Engineer: The target is a DUF309 domain-containing protein from Aquificota: MRFVDVRNLIGKAFCDYLLTGDINFRNLYLSVEVPKEFENYKRERVTFYETFISGYKNFIPAKGCKEVVLLARVLNNKGYYFEAHEVVEKFWLRCDCPEKKLLQAVIQTAIANMHLENRNLKSYSRMKELALENLKPYRGVICTVEVENLKEELRKERGFLKF

The starting nanobody, numbered sequentially along its chain, is: QVQLVESGGGSVQAGGSLRLSCAASGVTGSIDVMGWFRQAPGKQREFVAAIDWDVGFTYYADSVKGRFTITRDNAKNTMYLQMDSLKPEDTAVYYCNALITDVNGVKYEYWGQGTQVTVSS

Computed backbone of the complex, before any changes:
């Protein structure tokens, strides 16, 4: 079991719990056995997930784009970029809605932060370009996103991005 | 170039079954998720089912839950939709959809051209 296998399993289960409230997802990331070299990573992530759930339980299950983006914003601002992109992506995947391209831009913003964290500046810049393109048809505040502020954020040359 | 090719569409009587396939070719990075959407004449396209490619979590629209089963074959970059207990309301063009990360870590959405499913009374 590689590091990415652990991150994806526990992070994706956590995000499915945020969207559904289904205890089976929470039990999955609590109980999964991981290789010894990843036990500290799992412990840190699970501790954060349980604290986050306790603090945001009134938003779980997250049924609409506003709730999903609010949870994702908190995750992103705390440096949990994988979970931030994943929770929006799981919602976006099932969304047949006018804000679908806006949600894609939010996902791309979180992915840009993942690339910056890994020092991949080319991919960081590419994701920002794609996000700006997806935002073009939108104005004002949509799904709690202040669109013009996000466009301005994405035009920054460096630094972790907020939405 | 990534291409998604659907197959297995056709005509069937109500209560019958069909199995759709979607093969992804030209993938140089990794498939993140694959899924099915459908569009009936005069209606908006709607989500049907999806499968997470590495962990295997599945997602279904309420209208198909219990009747449709999505599966994957990671080795063949192919997903399947087993459609049982088909109803006339399932008549639509079914589109394969995928999120695929390229070798540079950039994620792109891809669509197939669609396959017709027709369910007669």
């Amino acid at each position: 079991m590689r590091f990415v296998d652990v991150r994806n399993l526990i992070g994706k289960a956590f995000c499915d719990y945020l969207l559904t409230g289904d205890i089976n997802f929470r039990n999955l990331y609590l109980s999964v056995e991981v290789p010894k070299e990843f036990e500290n990573y799992k412990r840190e992530r699970v501790t954060f997930y349980e604290t986050f759930i306790s603090g945001y339980k009134n938003f779980i299950p997250a049924k609409g784009c506003k709730e999903v983006v609010l949870l994702a914003r908190v995750l992103n601002n705390k440096g949990y970029y994988f979970e931030a992109h994943e929770v929006v992506e799981k919602f976006w995947l099932r969304c047949d809605c006018p804000e679908k391209k806006l949600l894609q831009a939010v996902i791309q913003t979180a992915i840009a932060n993942m690339h910056l964290e890994n020092r991949n500046l080319k991919s960081y810049s590419r994701m920002k370009e794609l996000a700006l393109e997806n935002l073009k048809p939108y104005r004002g505040v949509i799904c709690t996103v202040e669109v013009e502020n996000l466009k301005e954020e994405l035009r920054k040359e460096r630094g972790f991005l907020k939405f | 170039q990534v291409q998604l090719v659907e197959s297995g569409g056709g005509s069937v009587q109500a209560g019958g079954s069909l199995r759709l396939s979607c093969a992804a070719s030209g993938v140089t990075g990794s498939i993140d998720v694959m899924g099915w959407f459908r569009q009936a004449p005069g209606k908006q396209r709607e989500f049907v089912a999806a499968i997470d490619w590495d962990v295997g979590f599945t997602y279904y629209a309420d209208s198909v839950k219990g009747r449709f089963t999505i599966t994957r074959d990671n080795a063949k970059n192919t997903m399947y939709l087993q459609m049982d207990s088909l109803k006339p309301e399932d008549t639509a063009v079914y589109y394969c959809n995928a999120l695929i990360t390229d070798v540079n870590g950039v994620k792109y959405e891809y669509w197939g051209q669609g396959t017709q499913v027709t369910v007669s009374s």

How does it sit?

Analyst: Every structure and outcome here is computed, with nothing measured by assay. The nanobody lies across a largely helical surface. Its CDR2 covers target K12, D16 and F25, its CDR1 meets target L93, and its CDR3 runs from target E89 and W92 to H115 and M127.

Engineer: Binder V33 rests against target L93, while binder D54 hydrogen-bonds to target N8 and pairs with K12. Any binding benefit from V33->W + D54->S?

Analyst: Yes, a predicted benefit, so this becomes the parent. W33 stays against target L93, and S54 only grazes N8 and K12. The contacts don't explain the gain, and either mutation could be responsible.

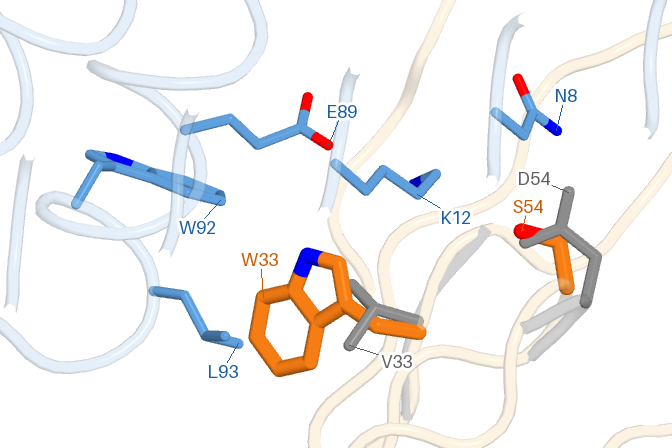
V33->W + D54->S near target N8, K12 and L93, with old side chains gray, new ones orange and target residues blue. Dashes in these pictures mark polar contacts in a single prediction; a bond that most other predictions lack is treated as absent in the text.

Engineer: Binder Y108 only brushes target R126, as S54 does N8 and K12. Would ordering S54->Y + Y108->W give me a better binder?

Analyst: No, a predicted equivalent, and the parent stays. Y54 hydrogen-bonds to target R2 and D5, while W108 finds no steady partner. Two salt bridges appear elsewhere but three CDR3 hydrogen bonds go, so gains and losses may cancel.

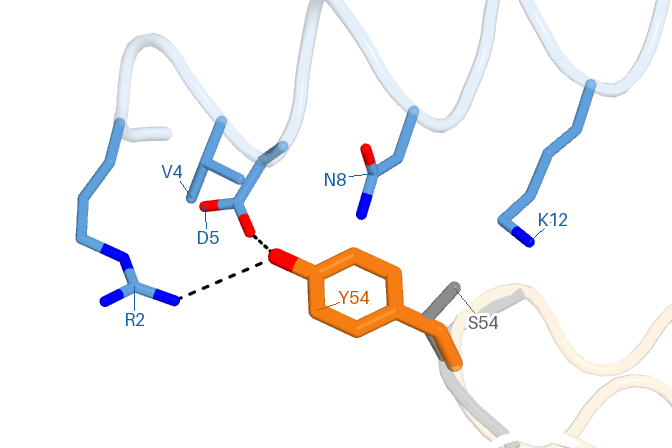
S54->Y beside target R2, D5 and N8.

Engineer: Binder Y59 hydrogen-bonds to target D16 and K90, and the G105 backbone to target H115. Would Y59->W + G105->L compromise the hold?

Analyst: Yes, the hold is predicted to weaken. Both add packing, but W59 loses the bond to target K90, and binder K107 its bond to target H85. Tyrosine's hydroxyl can both donate and accept, which may suit that spot, though L105 could share the blame.

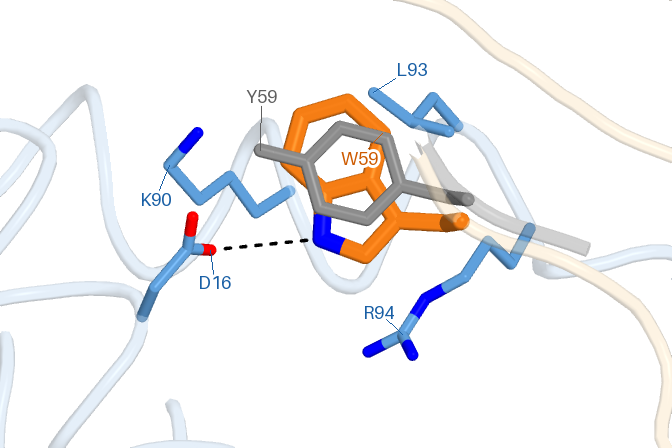
Y59->W near target D16, K90 and R94.

Engineer: Binder D52 forms a salt bridge with target K12, and binder F57 nestles among target L9, K12, A13, F25 and L28. Is D52->E + F57->V an upgrade or a downgrade?

Analyst: A large predicted downgrade. Neither new residue keeps a steady contact, and binder V55 lifts off too. Valine is plausibly too small for that hydrophobic patch, and glutamate may be too long for its site.

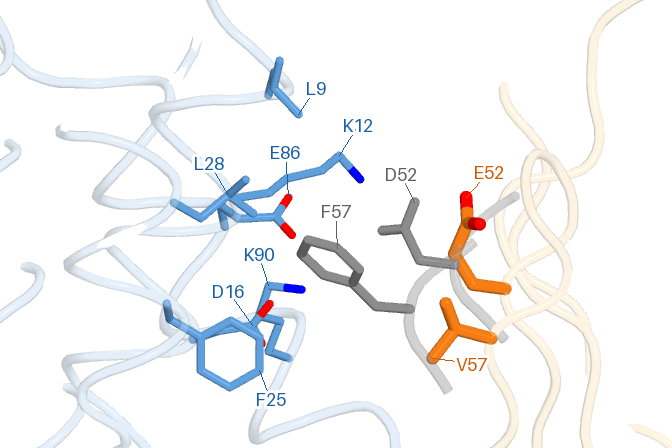
D52->E + F57->V facing target L9, K12, F25 and L28.

Engineer: Binder K107 pairs with target E89, hydrogen-bonds to H85 and lies against I111; S54 grazes target N8 and K12. Should I expect S54->D + K107->P to leave binding intact?

Analyst: Expect a change, much for the worse. No reliable binding arrangement emerges. Proline removes the positive charge and constrains the backbone, a likely cause, though the mutations aren't separated here.

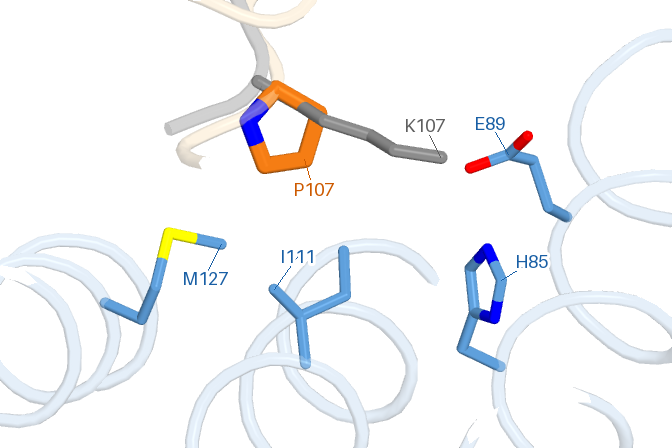
K107->P laid onto the parent's pose, near target H85, E89 and I111.

Engineer: Binder L99 sits against target E89 and W92, and the N104 backbone bonds to target S123. How would a variant carrying L99->I + N104->P fare?

Analyst: Far worse than the parent, by prediction. I99 touches target W92 and L93 instead, P104 loses the S123 bond, and the bonds to target H115 and H85 go too. Either substitution could be distorting CDR3.

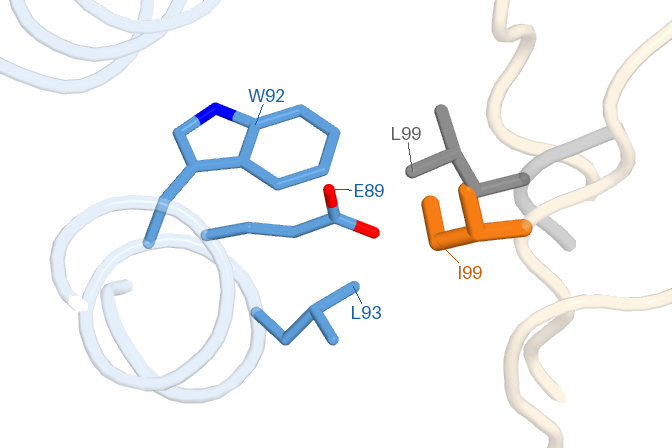
L99->I beside target E89, W92 and L93.

Engineer: Binder D32 has no steady partner, and W33 leans on target L93. Any benefit from D32->N + W33->V?

Analyst: No predicted benefit or harm, so the parent stands. V33 still meets target L93, and N32 remains unengaged. The large ring seems dispensable here, unless the mutations offset each other.

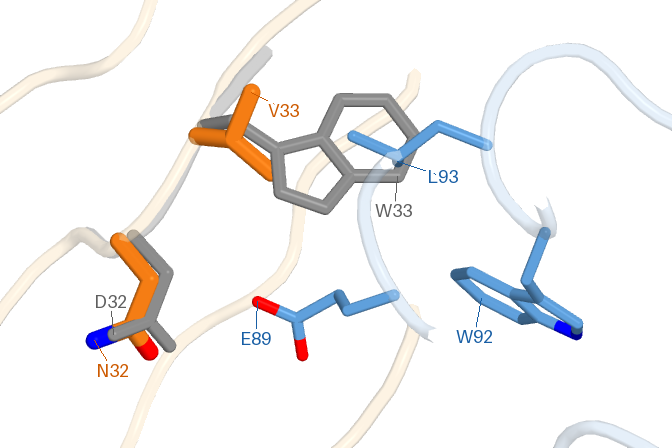
D32->N + W33->V near target E89, W92 and L93.

Engineer: With binder W33 on target L93 and L99 on target E89 and W92, would ordering W33->M + L99->K get me a better binder?

Analyst: No, a far worse one, as modelled. M33 keeps target L93, but K99 touches only W92 and forms no salt bridge with E89. Burying a charge beside that ring may be costly, though methionine could contribute.

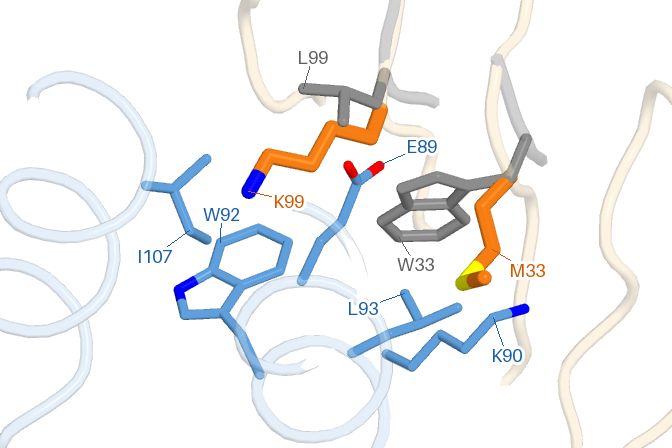
W33->M + L99->K near target E89, W92 and L93.

Engineer: Binder D52 pairs with target K12 but also lies near the like-charged E86. Would D52->K compromise the hold?

Analyst: Yes, severely, the prediction says, and no convincing pose remains. Facing target K12 and nearby K90, a lysine probably meets more repulsion than E86 can repay.

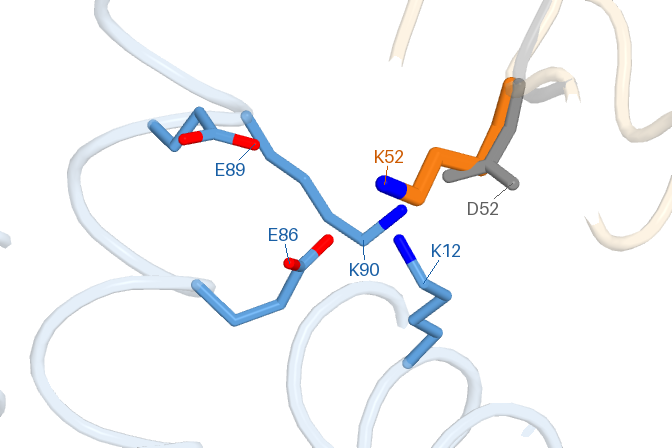
D52->K laid onto the parent's pose, among target K12, E86 and K90.

Engineer: Binder E109 lies against target W92. Is E109->I an upgrade or a downgrade?

Analyst: A predicted downgrade. I109 still touches target W92, but CDR3 loses its hydrogen bonds to target H115 and H85. Glutamate may help position the loop in a way a branched hydrophobic residue cannot.

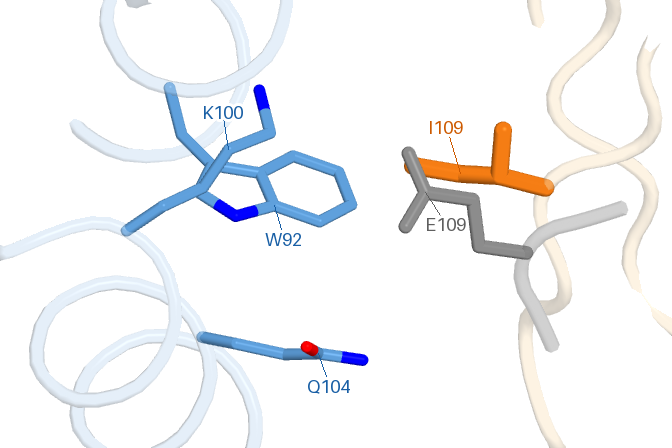
E109->I near target W92, K100 and Q104.

Engineer: Binder V106 contacts target R126 and M127. Should I expect V106->M to leave binding intact, or change it?

Analyst: Expect a change for the better, making this the parent. M106 keeps both contacts and adds target S123. Its long, flexible side chain probably fits along that helix more fully, outweighing the loss of binder K107's bond to target H85.

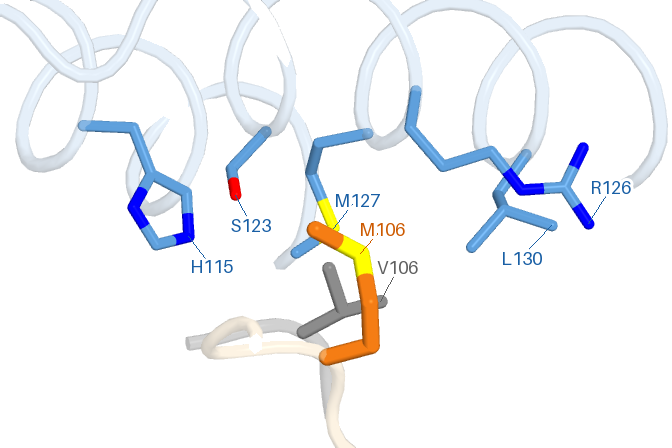
V106->M against target S123, R126 and M127.

Engineer: Binder F57 fills the patch around target L9, F25 and L28, and M106 spans target S123, R126 and M127. How would F57->H + M106->L fare?

Analyst: Likely worse than the parent, according to the model. H57 retains only target F25, and L106 lets go of S123. Both lose packing, and the smaller, polar ring probably suits a greasy patch poorly.

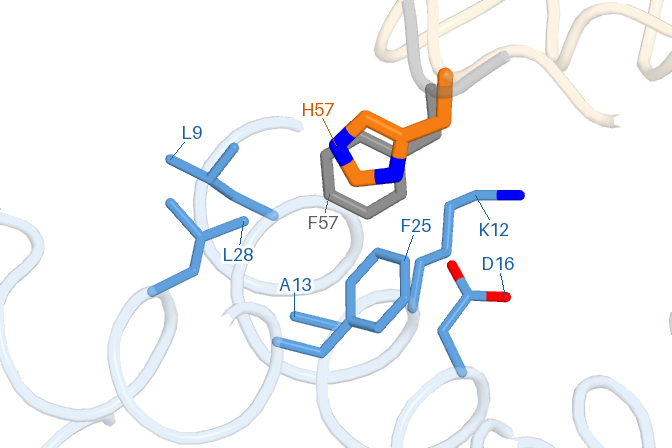
F57->H near target L9, F25 and L28.

Engineer: In this parent, binder S54 hydrogen-bonds to target N8. Any benefit from S54->D alone?

Analyst: None; it's a predicted liability. D54 keeps that bond and adds a salt bridge to target K12, yet binder V55 slips off target N8. A second acid near binder D52 may cost more than the bridge returns. This suggests serine contributed to the first variant's gain.

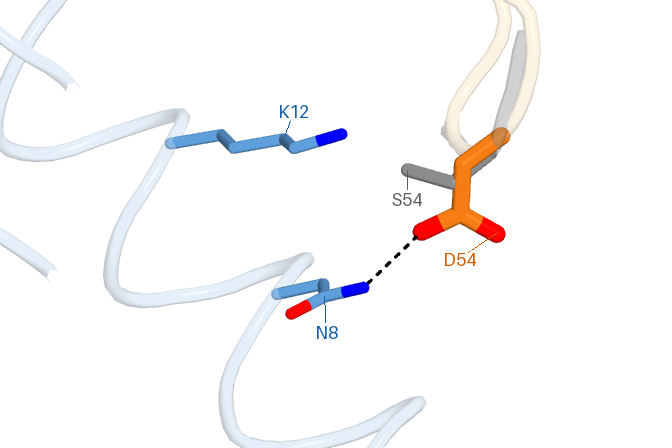
S54->D beside target N8 and K12.

Engineer: Binder D52 now bridges both target K12 and K90, still near E86. Would ordering D52->M give me a better binder?

Analyst: No, a much worse one is predicted, with no trustworthy placement. Even a neutral replacement fares badly, suggesting that the short acid's pairing with lysine outweighs any repulsion from target E86.

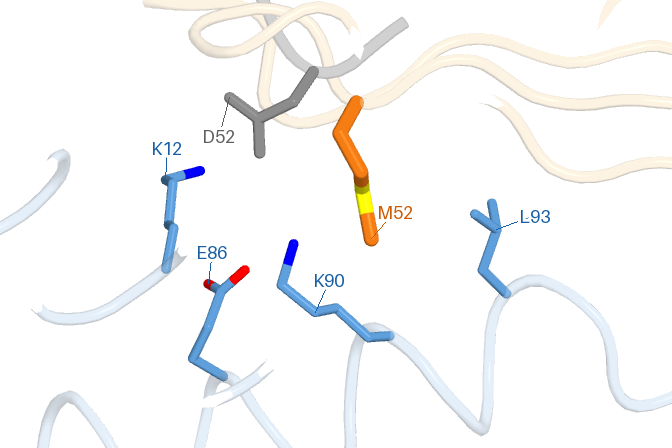
D52->M laid out near target K12, E86 and K90.

Engineer: Binder G105 bonds through its backbone to target H115. Would G105->D compromise the hold?

Analyst: Yes, it's predicted to loosen. D105 touches target H115 but loses the hydrogen bond. As the leucine variant also declined, this spot may favor glycine's small size and backbone freedom.

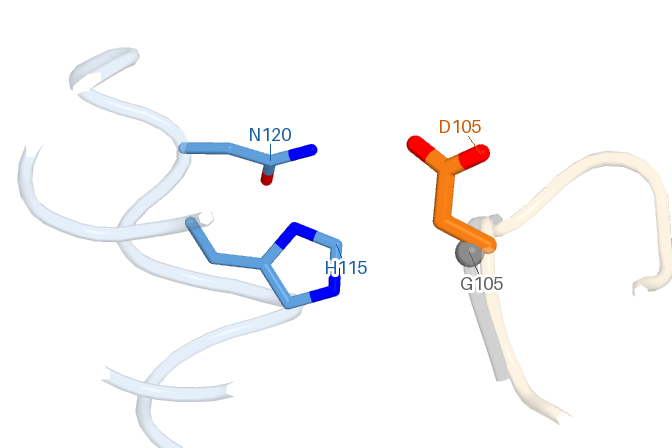
G105->D near target H115 and N120.

Engineer: Neither binder D32 nor N97 has a steady target contact. Is D32->N + N97->F an upgrade or a downgrade?

Analyst: A predicted upgrade, and the new parent. F97 takes over from binder L99 against target L93, while N32 stays unengaged. Binder W33, S54 and K107 gain hydrogen bonds to target E89, K12 and H85, respectively. Covering the leucine with a ring plausibly helps, but neither mutation is isolated.

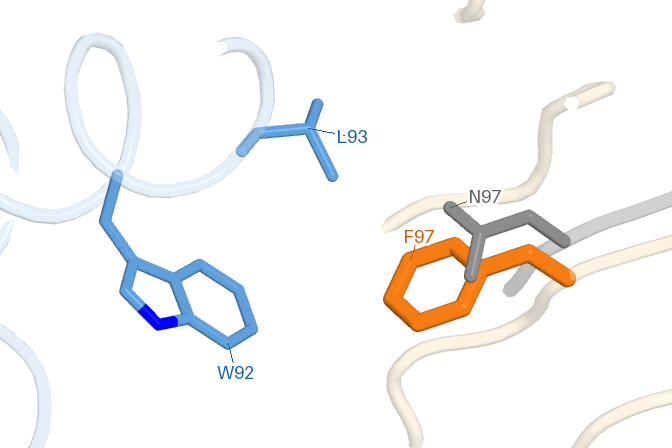
N97->F near target W92 and L93.

Engineer: Binder M106 now also reaches target L130, and E109 hydrogen-bonds to target Q104 while touching W92. Should I expect M106->I + E109->Q to leave binding intact?

Analyst: Expect it to change for the worse. I106 falls short of target L130, Q109 loses the Q104 bond, and binder S54 releases target K12. Shorter reach, lost charge or both may be responsible.

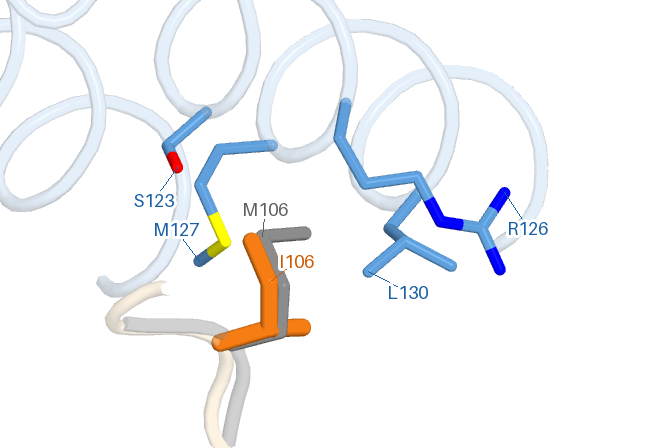
M106->I beside target S123, R126, M127 and L130.

Engineer: Binder Y59 bonds to target D16 and K90, and E109 engages target W92 and Q104. How would Y59->L + E109->P fare?

Analyst: Far worse than the parent in the prediction, which settles on no dependable pose. Neither side chain can form the old hydrogen bonds, and proline may also disrupt the backbone.

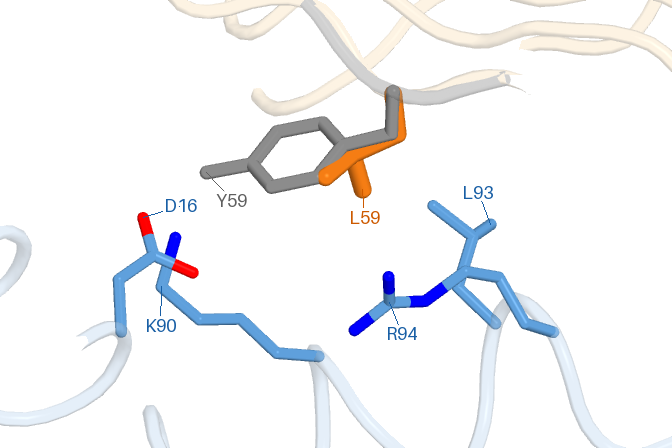
Y59->L laid onto the parent's pose, near target D16, K90 and R94.

Engineer: Which design comes out best overall?

Analyst: The one carrying D32->N + V33->W + D54->S + N97->F + V106->M. It is predicted to bind far better than the start, with a confidently modelled interface.

Its sequence is: QVQLVESGGGSVQAGGSLRLSCAASGVTGSINWMGWFRQAPGKQREFVAAIDWSVGFTYYADSVKGRFTITRDNAKNTMYLQMDSLKPEDTAVYYCFALITDVNGMKYEYWGQGTQVTVSS

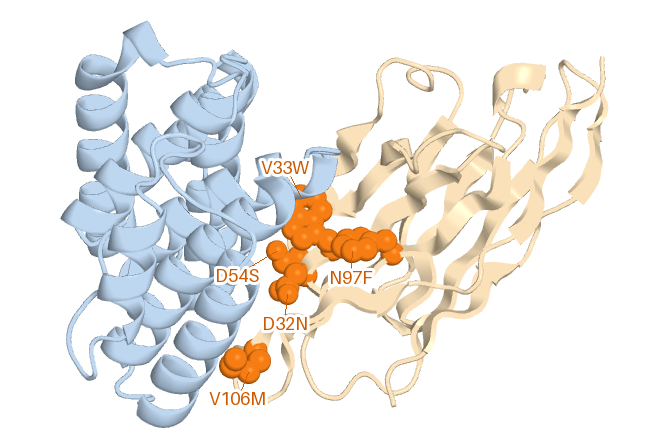
The final complex, with the target pale blue, the binder pale orange and side chains that differ from the start as orange spheres.

Engineer: What does this target want from a binder?

Analyst: In CDR2, the predictions favor a short acid at binder 52 facing target K12, and serine over aspartate at 54. They favor phenylalanine at 57 for the patch around target L9, F25 and L28, and tyrosine at 59 between target D16 and K90.

In CDR3, they favor leucine at binder 99 and glutamate at 109 against target W92, glycine at 105 beside target H115, and lysine at 107 opposite target E89. Methionine at binder 106 suits the helix from target S123 to L130. Target L93 appears to welcome hydrophobic cover from binder 33 and 97.

They disfavor replacing binder D52 or G105, shrinking F57, and putting lysine at 99 or proline in CDR3. Apart from the results at binder 52, 54, 105, 106 and 109, these preferences rest on paired mutations and are less certain.